Student: What is the starting design, and how does it sit?

Tutor: It is an antibody Fv against a protein from the Patescibacteria group that contains a type IV Mrr restriction endonuclease domain. Every structure and outcome here is computed, with no measurements behind it.

Target: MSKHDEIANKLAKKFNTEYKSDKGIDLVLRDKVIEVETKKNSLSQGIGQVVKSQKARYLAVNKININNALEETKGTGVGVMSDTGRIIKKASRKR

Starting design: VH: QVQLVQSGAEVKKPGSSVKVSCKASGGSFSNSAISWVRQAPGQGLEWMGGIDLMDDEINYAQKFQGRVTITADESTSTAYMELSSLRSEDTAVYYCARTDDDTESQTLDVWGQGTTVTVSS VL: QSVLTQPPSVSEAPRQRVTISCSGSSSKIESFPINWYQQLPGKAPKLLIYYNDKRPSGVSDRFSGSKSGTSASLAISGLQSEDEADYYCAAIDYSLSTWVFGGGTQLTVL

Predicted starting complex, target first:
């Protein structure tokens, strides 16, 4: 099981929801969407997967990518979560 | 609502160990992270280490690596910090602090009352 | 590894405004959210500001935070005697999974 899948399954359990492993946004909750990323070069793609959602938009990342995610999400309104689902940067509607 | 209650003050001799407890009430213990922060007399706050109870990940400040052990007992909602090979400069107030799962960002927003540890020769 | 530097003390007259600075020694500090803690004499620290400029419920709007580059500031307006305390900035170094505290600033209201 990949690190991505390990994180996504852990968060699905925490938030009592489904991990959609084969398409679309990894986790879709009532109030937010969460895309899991574990590689620096995939962060921009992850932002793109969530940026058009009308819900609060988050990347959830492994620890080594938290700083990268904070940087890559500047100006997008996309928030950042840890690999245990703790909010590091709250999502906003910023342009 | 969430409270952290720490064990009482301790007087220790150099070379010994101290184990401080931090009992949580309210909220979900298993979804929290607990940090240990100390403050020597007249000095600033110094983070020692912490445990994320979601995945049992433990991290220590480099300064304390090898001397500090952090554990938790979910059945009693209690975290522990043990500091070994005590020296006079370890005289301090030791705080536990919690990152609540509900916060909008990672913070230390619930603190214990502090435990005074005095190391005297 | 990362160091947050604060002035050791500041003072200002009642009803006036004071700022307390917090600067990082590393370029990675630009990405780190900054928290501020108030420690009244003899008390445990209390969260005052999180994520650079956000106030928790129950914290007066006399307290405000800001961040620009590697420098952050806490401002306190309408100074009162009960604001006399030590103030700490803090951040998480996510590369080490550690908290880093500034050295603290003692505020005196004269």
């Amino acid at each position: 099981m990949s690190k991505h899948d390990e994180i996504a399954n852990k968060l699905a359990k925490k938030f009592n929801t489904e991990y959609k492993s084969d398409k679309g946004i990894d986790l879709v909750l009532r109030d937010k969407v969460i895309e899991v990323e574990t590689k620096k070069n995939s962060l921009s793609q992850g932002i793109g997967q969530v940026v058009k959602s009308q819900k609060a938009r988050y990347l959830a990342v492994n620890k080594i990518n938290i700083n990268n995610a904070l940087e890559e999400t500047k100006g997008t309104g996309v928030g950042v979560m840890s690999d245990t689902g703790r909010i590091i940067k709250k999502a906003s509607r910023k342009r | 609502q969430v409270q952290l209650v720490q064990s009482g003050a301790e007087v220790k001799k150099p070379g010994s160990s101290v184990k401080v407890s931090c009992k949580a009430s309210g909220g979900s213990f298993s979804n929290s992270a607990i940090s240990w922060v100390r403050q020597a007399p007249g000095q600033g706050l110094e983070w020692m280490g912490g445990i994320d109870l979601m995945d049992d990940e433990i991290n220590y400040a480099q300064k304390f690596q090898g001397r500090v052990t952090i554990t938790a007992d979910e059945s009693t909602s209690t975290a522990y910090m043990e500091l070994s090979s005590l020296r006079s400069e370890d005289t301090a107030v030791y705080y536990c602090a919690r990152t609540d799962d509900d916060t909008e960002s990672q913070t230390l927003d619930v603190w214990g009352q502090g435990t005074t540890v005095t190391v005297s020769s | 590894q990362s160091v947050l530097t604060q002035p050791p003390s500041v003072s200002e007259a009642p009803r006036q405004r004071v700022t307390i600075s917090c600067s990082g020694s590393s370029s990675k500090i630009e990405s780190f959210p900054i928290n501020w803690y108030q420690q009244l004499p003899g008390k445990a620290p209390k969260l005052l500001i999180y994520y650079n400029d956000k106030r928790p419920s129950g914290v007066s709007d006399r307290f405000s935070g800001s961040k620009s580059g590697t420098s952050a500031s806490l401002a306190i307006s309408g100074l009162q005697s009960e604001d006399e305390a030590d103030y700490y900035c803090a951040a998480i170094d996510y590369s080490l999974s550690t908290w880093v505290f500034g050295g603290g600033t003692q505020l005196t209201v004269l």

H: and L: mark the binder's heavy and light chains, numbered sequentially; unprefixed residues are the target's. The heavy chain meets the loop from D83 to K90. H:D52 and H:D101 form salt bridges with R86, while acidic side chains also reach K10, K14, K63 and K90. On the light chain, L:F32 rests against N67, L:Y51 against I88 and K89, and L:Y94 against I66 and I88.

Student: What does L:S31->N do?

Tutor: Predicted binding is about unchanged, so the start remains the running best. Either small polar side chain in this CDR-L1 position only grazes the helix around L70.

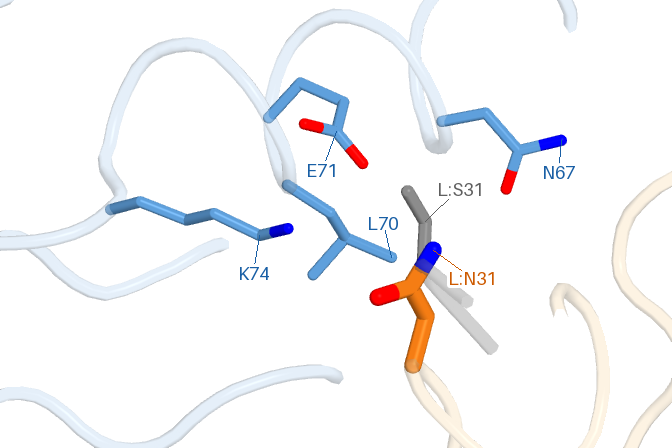
L:S31->N near N67, L70, E71 and K74, with the old side chain gray, the new one orange and target residues blue. Dashes in these pictures mark polar contacts in a single prediction; the description keeps to bonds found in a majority of the models.

Student: How about H:E104->Y, L:Y51->L and L:S95->T?

Tutor: That is a far poorer predicted binder, with no reliable placement. It removes H:E104's salt bridge to K90 and the ring against I88 and K89, whereas L:S95 has no steady contact to lose. No single swap can be blamed.

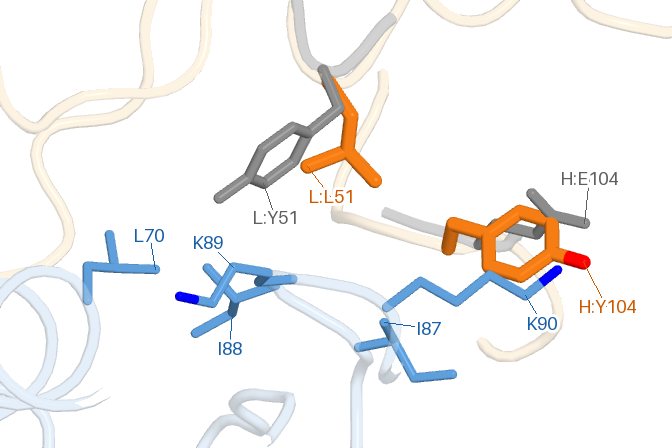
H:E104->Y and L:Y51->L, overlaid on the earlier pose, near L70 and I87 to K90.

Student: And H:S105->L with L:S31->Y and L:Y51->Q?

Tutor: Again a far poorer predicted binder, its position uncertain. Leucine cannot make serine's side-chain hydrogen bond to the I88 backbone. Both this variant and the previous one replace L:Y51, which is suggestive, but the other swaps could be responsible.

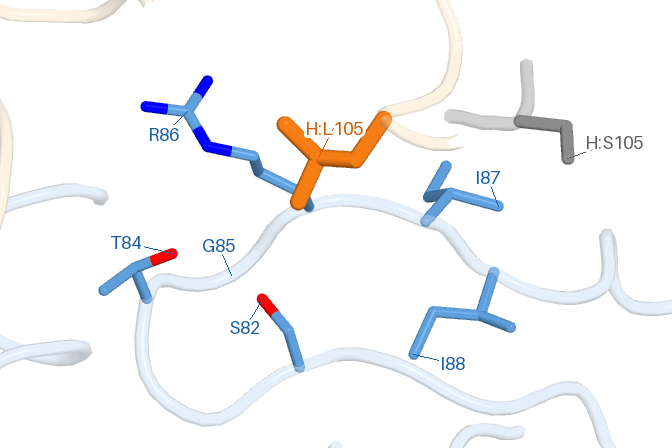
H:S105->L, overlaid on the earlier pose, near S82 and T84 to I88.

Student: What about L:F32->M?

Tutor: It makes a better predicted binder and becomes the running best. The flexible methionine only brushes N67, where the ring lies against it. Elsewhere H:M54 gains contact with R86 and H:E104 with K89, but salt bridges to K10 and K90 go. These contacts don't clearly explain the gain.

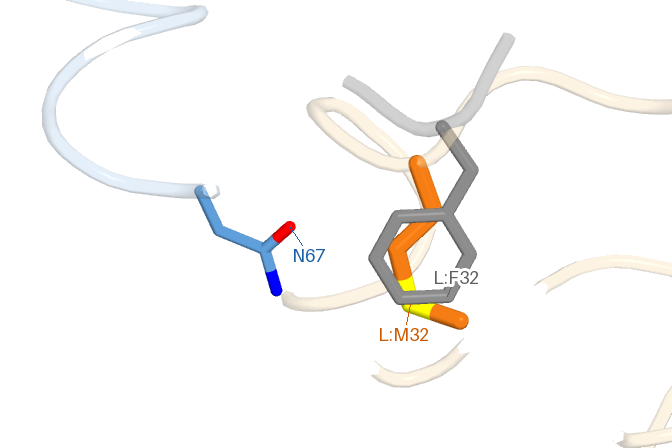
L:F32->M beside N67.

Student: Next door, L:P33->K?

Tutor: The result is a poorer predicted binder. Proline sits snugly against L70, while lysine hardly reaches it. Hydrophobic contact is lost, though that need not be the cause.

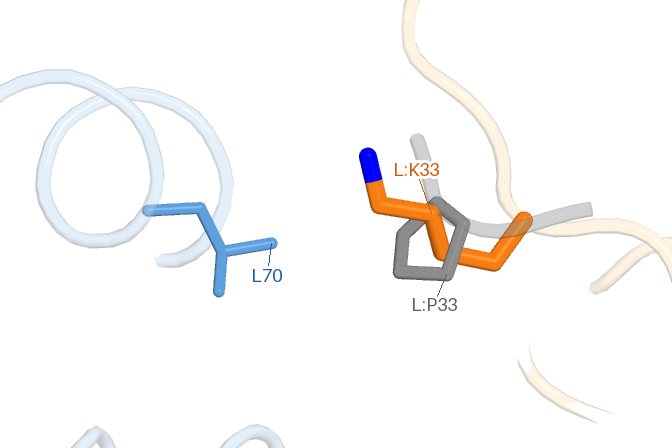
L:P33->K beside L70.

Student: In CDR-H3, what does H:Q106->Y do?

Tutor: It gives a poorer predicted binder. Glutamine and tyrosine both lie against R86 and I88, so the contacts leave this unexplained.

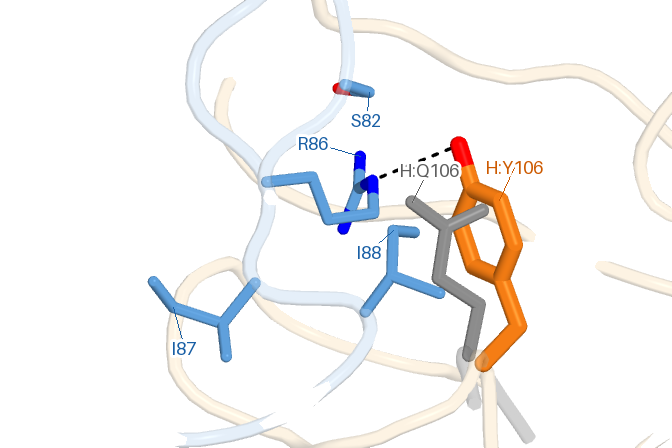
H:Q106->Y near S82, R86, I87 and I88.

Student: Suppose H:Q106->Y comes with H:E104->S and H:S105->G?

Tutor: This too is a poorer predicted binder than the running best. Glycine's backbone hydrogen-bonds to I87 as well as I88, but the short H:S104 gives up glutamate's contact along K89 and K90. Tyrosine keeps the same neighbours and is a plausible culprit, given its result alone.

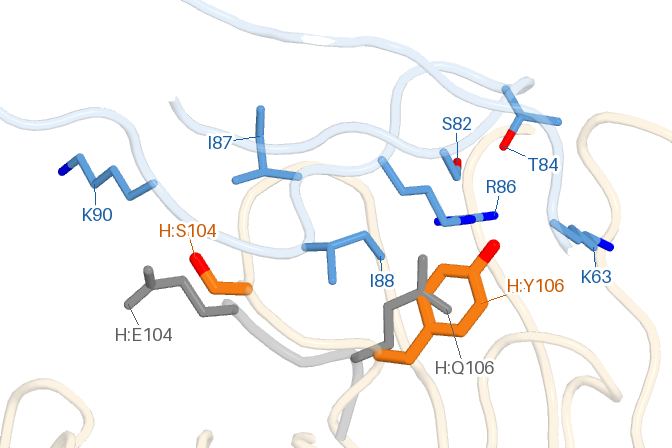
H:Q106->Y and H:E104->S near R86, I87, I88 and K90.

Student: What happens with H:D101->V?

Tutor: We get a poorer predicted binder. Valine touches R86 but cannot pair with its charge, and the hydrogen bonds from the H:N31 and H:S32 backbones to R86 also disappear. The aspartate probably helps hold the arginine in place.

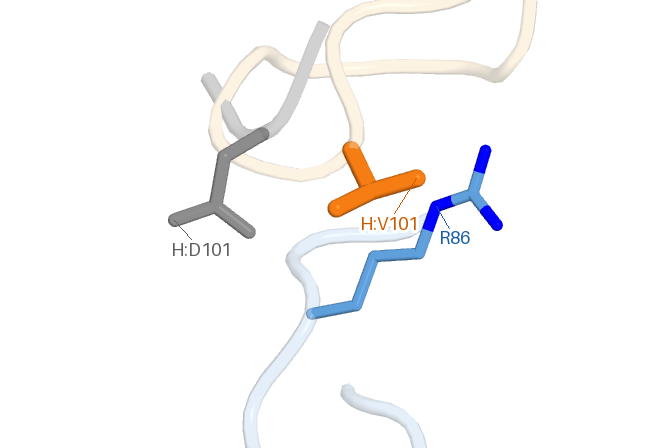
H:D101->V beside R86.

Student: And H:E104->S, H:S105->G and L:S31->N together?

Tutor: Predicted binding stays about level, and the running best stands. H:S104 retains the hydrogen bond to the K90 backbone, glycine retains the backbone link to I88, and L:N31 remains peripheral. In this combination, a charge at H:104 seems dispensable.

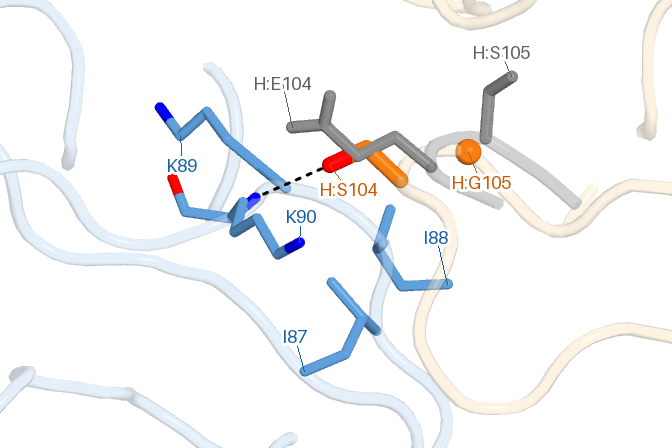
H:E104->S and H:S105->G along I87 to K90.

Student: In CDR-L3, what about L:Y94->V?

Tutor: It is a poorer predicted binder. The tyrosine ring spans I66 and I88, whereas valine reaches only I88, probably covering too little of this hydrophobic patch.

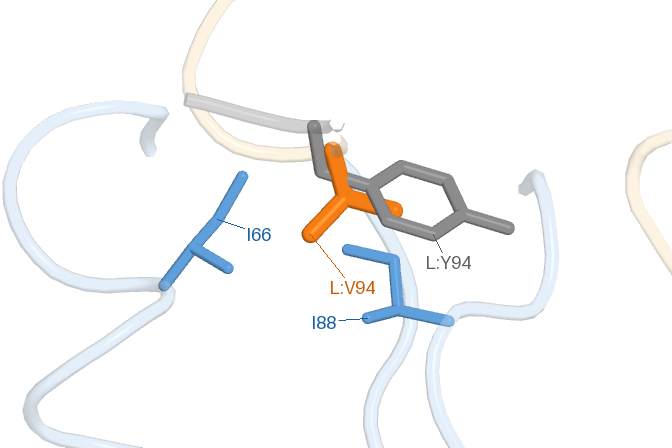
L:Y94->V near I66 and I88, with the old binder overlaid on the new pose.

Student: How does H:D102->G fare?

Tutor: It is much the same as a predicted binder and is not kept. Neither residue contacts the target steadily, so this aspartate appears to contribute little.

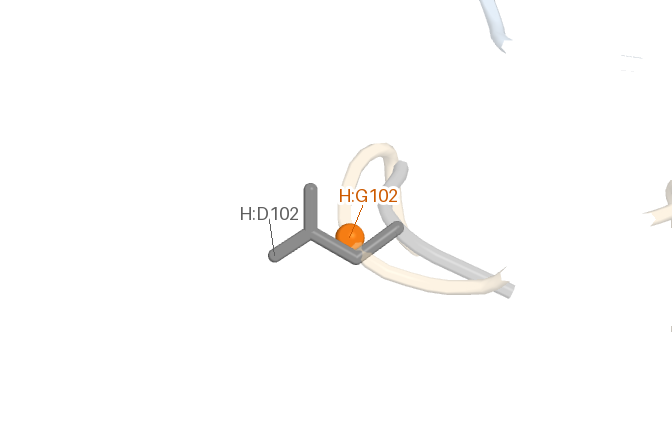
H:D102->G, with no target residue close enough to draw.

Student: And H:E57->W, in CDR-H2?

Tutor: A far poorer predicted binder results, with no dependable docking. Glutamate lies against K63 and pairs with its charge. Tryptophan is neutral and much larger, and either difference could matter.

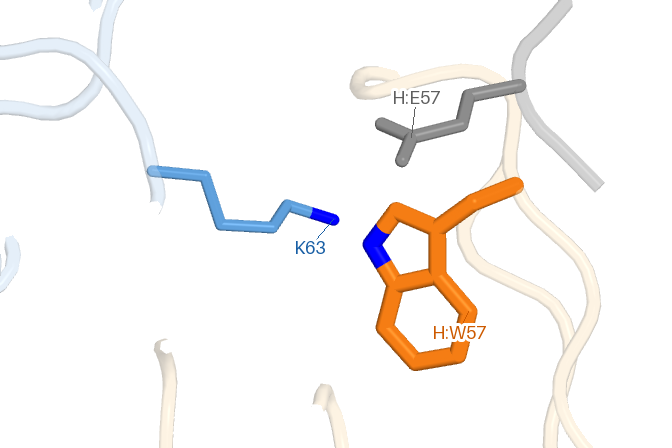
H:E57->W beside K63.

Student: What about H:D102->E, H:S105->G and L:P33->K?

Tutor: Together they make a far better predicted binder, the new running best. H:E102 just reaches I87 and K90, where aspartate has no steady contact. Glycine's backbone bonds to I87 as well as I88, perhaps helped by its flexibility, and H:D52 regains a hydrogen bond to T84. L:K33 again only skims L70.

Lysine alone is unfavorable in the predictions, and glycine appears in earlier variants that bring no gain, so the credit belongs to the combination.

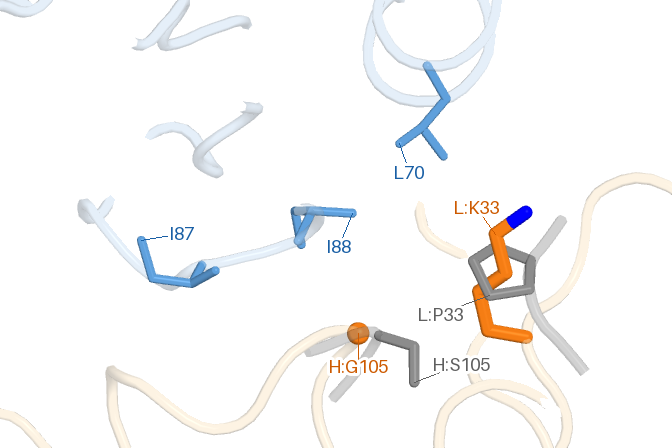
H:S105->G and L:P33->K near L70, I87 and I88.

Student: From there, what do H:N31->E, H:D101->W and H:E104->D do?

Tutor: They yield a far poorer predicted binder that cannot be placed with confidence. H:N31 bonds to R86 through its backbone and H:E104 lies along K89 and K90, while H:D101 now pairs with both K14 and R86. Losing those salt bridges is a likely cause, though the swaps aren't separated.

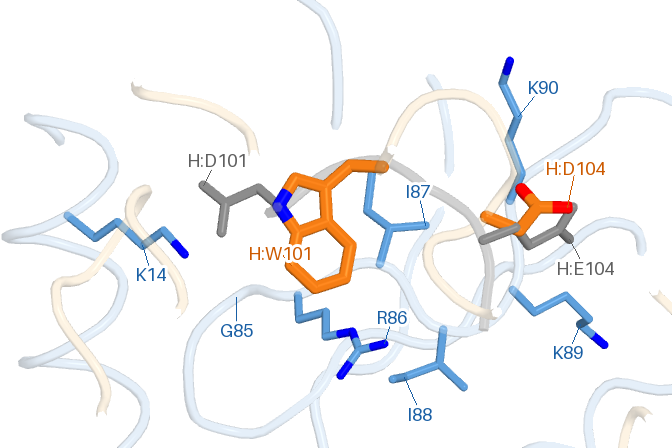
H:E104->D and H:D101->W near K14 and G85 to K90.

Student: And H:D101->Q alone?

Tutor: That is also a far poorer predicted binder. The neutral amide makes only glancing contact with K14, R86 and I87, losing the salt bridges and the backbone bond to I87. Together with valine's result, this suggests the site needs negative charge and polarity is not enough.

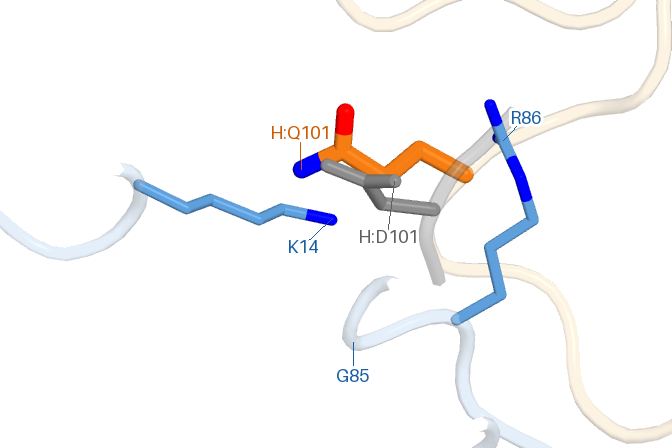
H:D101->Q near K14, G85 and R86.

Student: What does L:Y94->S do?

Tutor: It leaves a far poorer predicted binder, without a trustworthy pose. Small, polar serine offers little to I66 and I88. As with valine, the likely problem is the missing broad ring.

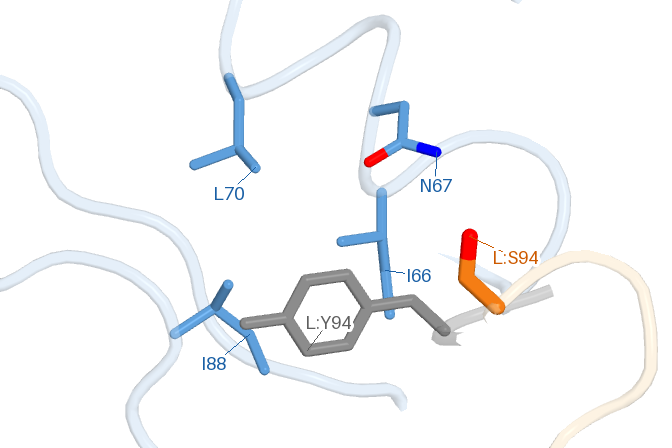
L:Y94->S, overlaid on the earlier pose, near I66, N67, L70 and I88.

Student: How about H:S32->W, H:D52->W and L:K33->F?

Tutor: This variant is a far poorer predicted binder. H:W52 leans on R86 but loses aspartate's salt bridge to it and hydrogen bond to T84. The H:31 and H:32 backbones also release R86. H:D55 and H:E57 pair with the arginine instead, and L:F33 settles against L70, apparently without compensating. Disruption around R86 is a reasonable inference, but no swap is isolated.

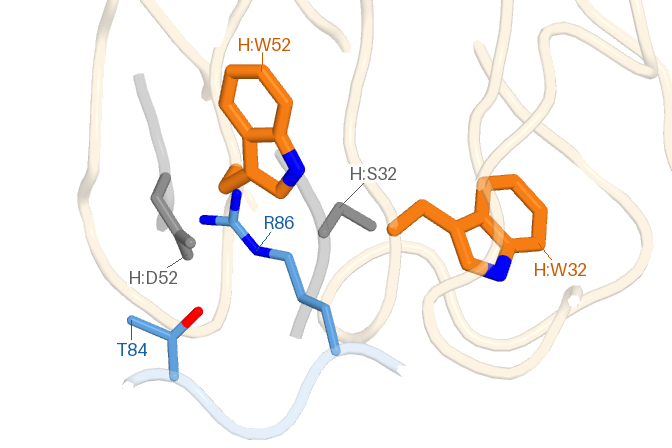
H:D52->W and H:S32->W near T84 and R86.

Student: Which design is best overall?

Tutor: The one carrying L:F32->M, H:D102->E, H:S105->G and L:P33->K. It is a far better predicted binder than the start, with a confidently modelled interface.

Final design: VH: QVQLVQSGAEVKKPGSSVKVSCKASGGSFSNSAISWVRQAPGQGLEWMGGIDLMDDEINYAQKFQGRVTITADESTSTAYMELSSLRSEDTAVYYCARTDDETEGQTLDVWGQGTTVTVSS VL: QSVLTQPPSVSEAPRQRVTISCSGSSSKIESMKINWYQQLPGKAPKLLIYYNDKRPSGVSDRFSGSKSGTSASLAISGLQSEDEADYYCAAIDYSLSTWVFGGGTQLTVL

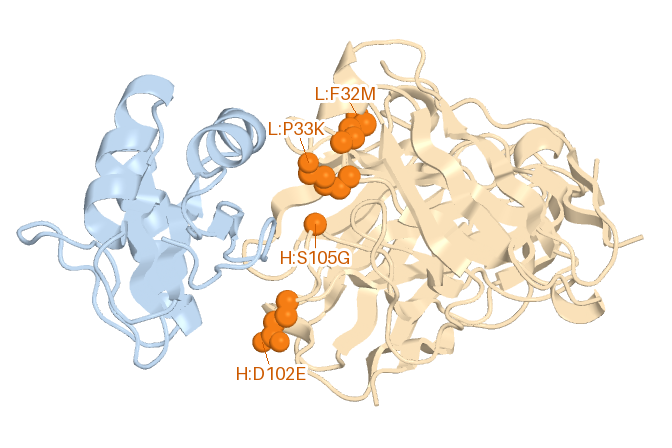
The whole final complex, target pale blue and binder pale orange, with side chains that differ from the start as orange spheres.

Student: So what does this target want from a binder?

Tutor: The predictions favor acidic side chains facing its basic ones: H:D101 at K14 and R86, and H:E57 at K63. H:D52 at R86 and H:D55 at K10 fit that pattern, though neither is changed alone. They also favor a broad ring at L:94 across I66 and I88, glutamine over tyrosine at H:106, and methionine over phenylalanine at L:32. Glycine at H:105, pairing its backbone with I87 and I88, is favored in company with H:E102 and L:K33.

They argue against neutralizing H:101, putting tryptophan at H:57, shrinking L:94 and, less certainly, crowding R86 with bulky rings. L:31 looks tolerant of a small polar swap, and a swap that is unfavorable alone can still belong to a favored combination.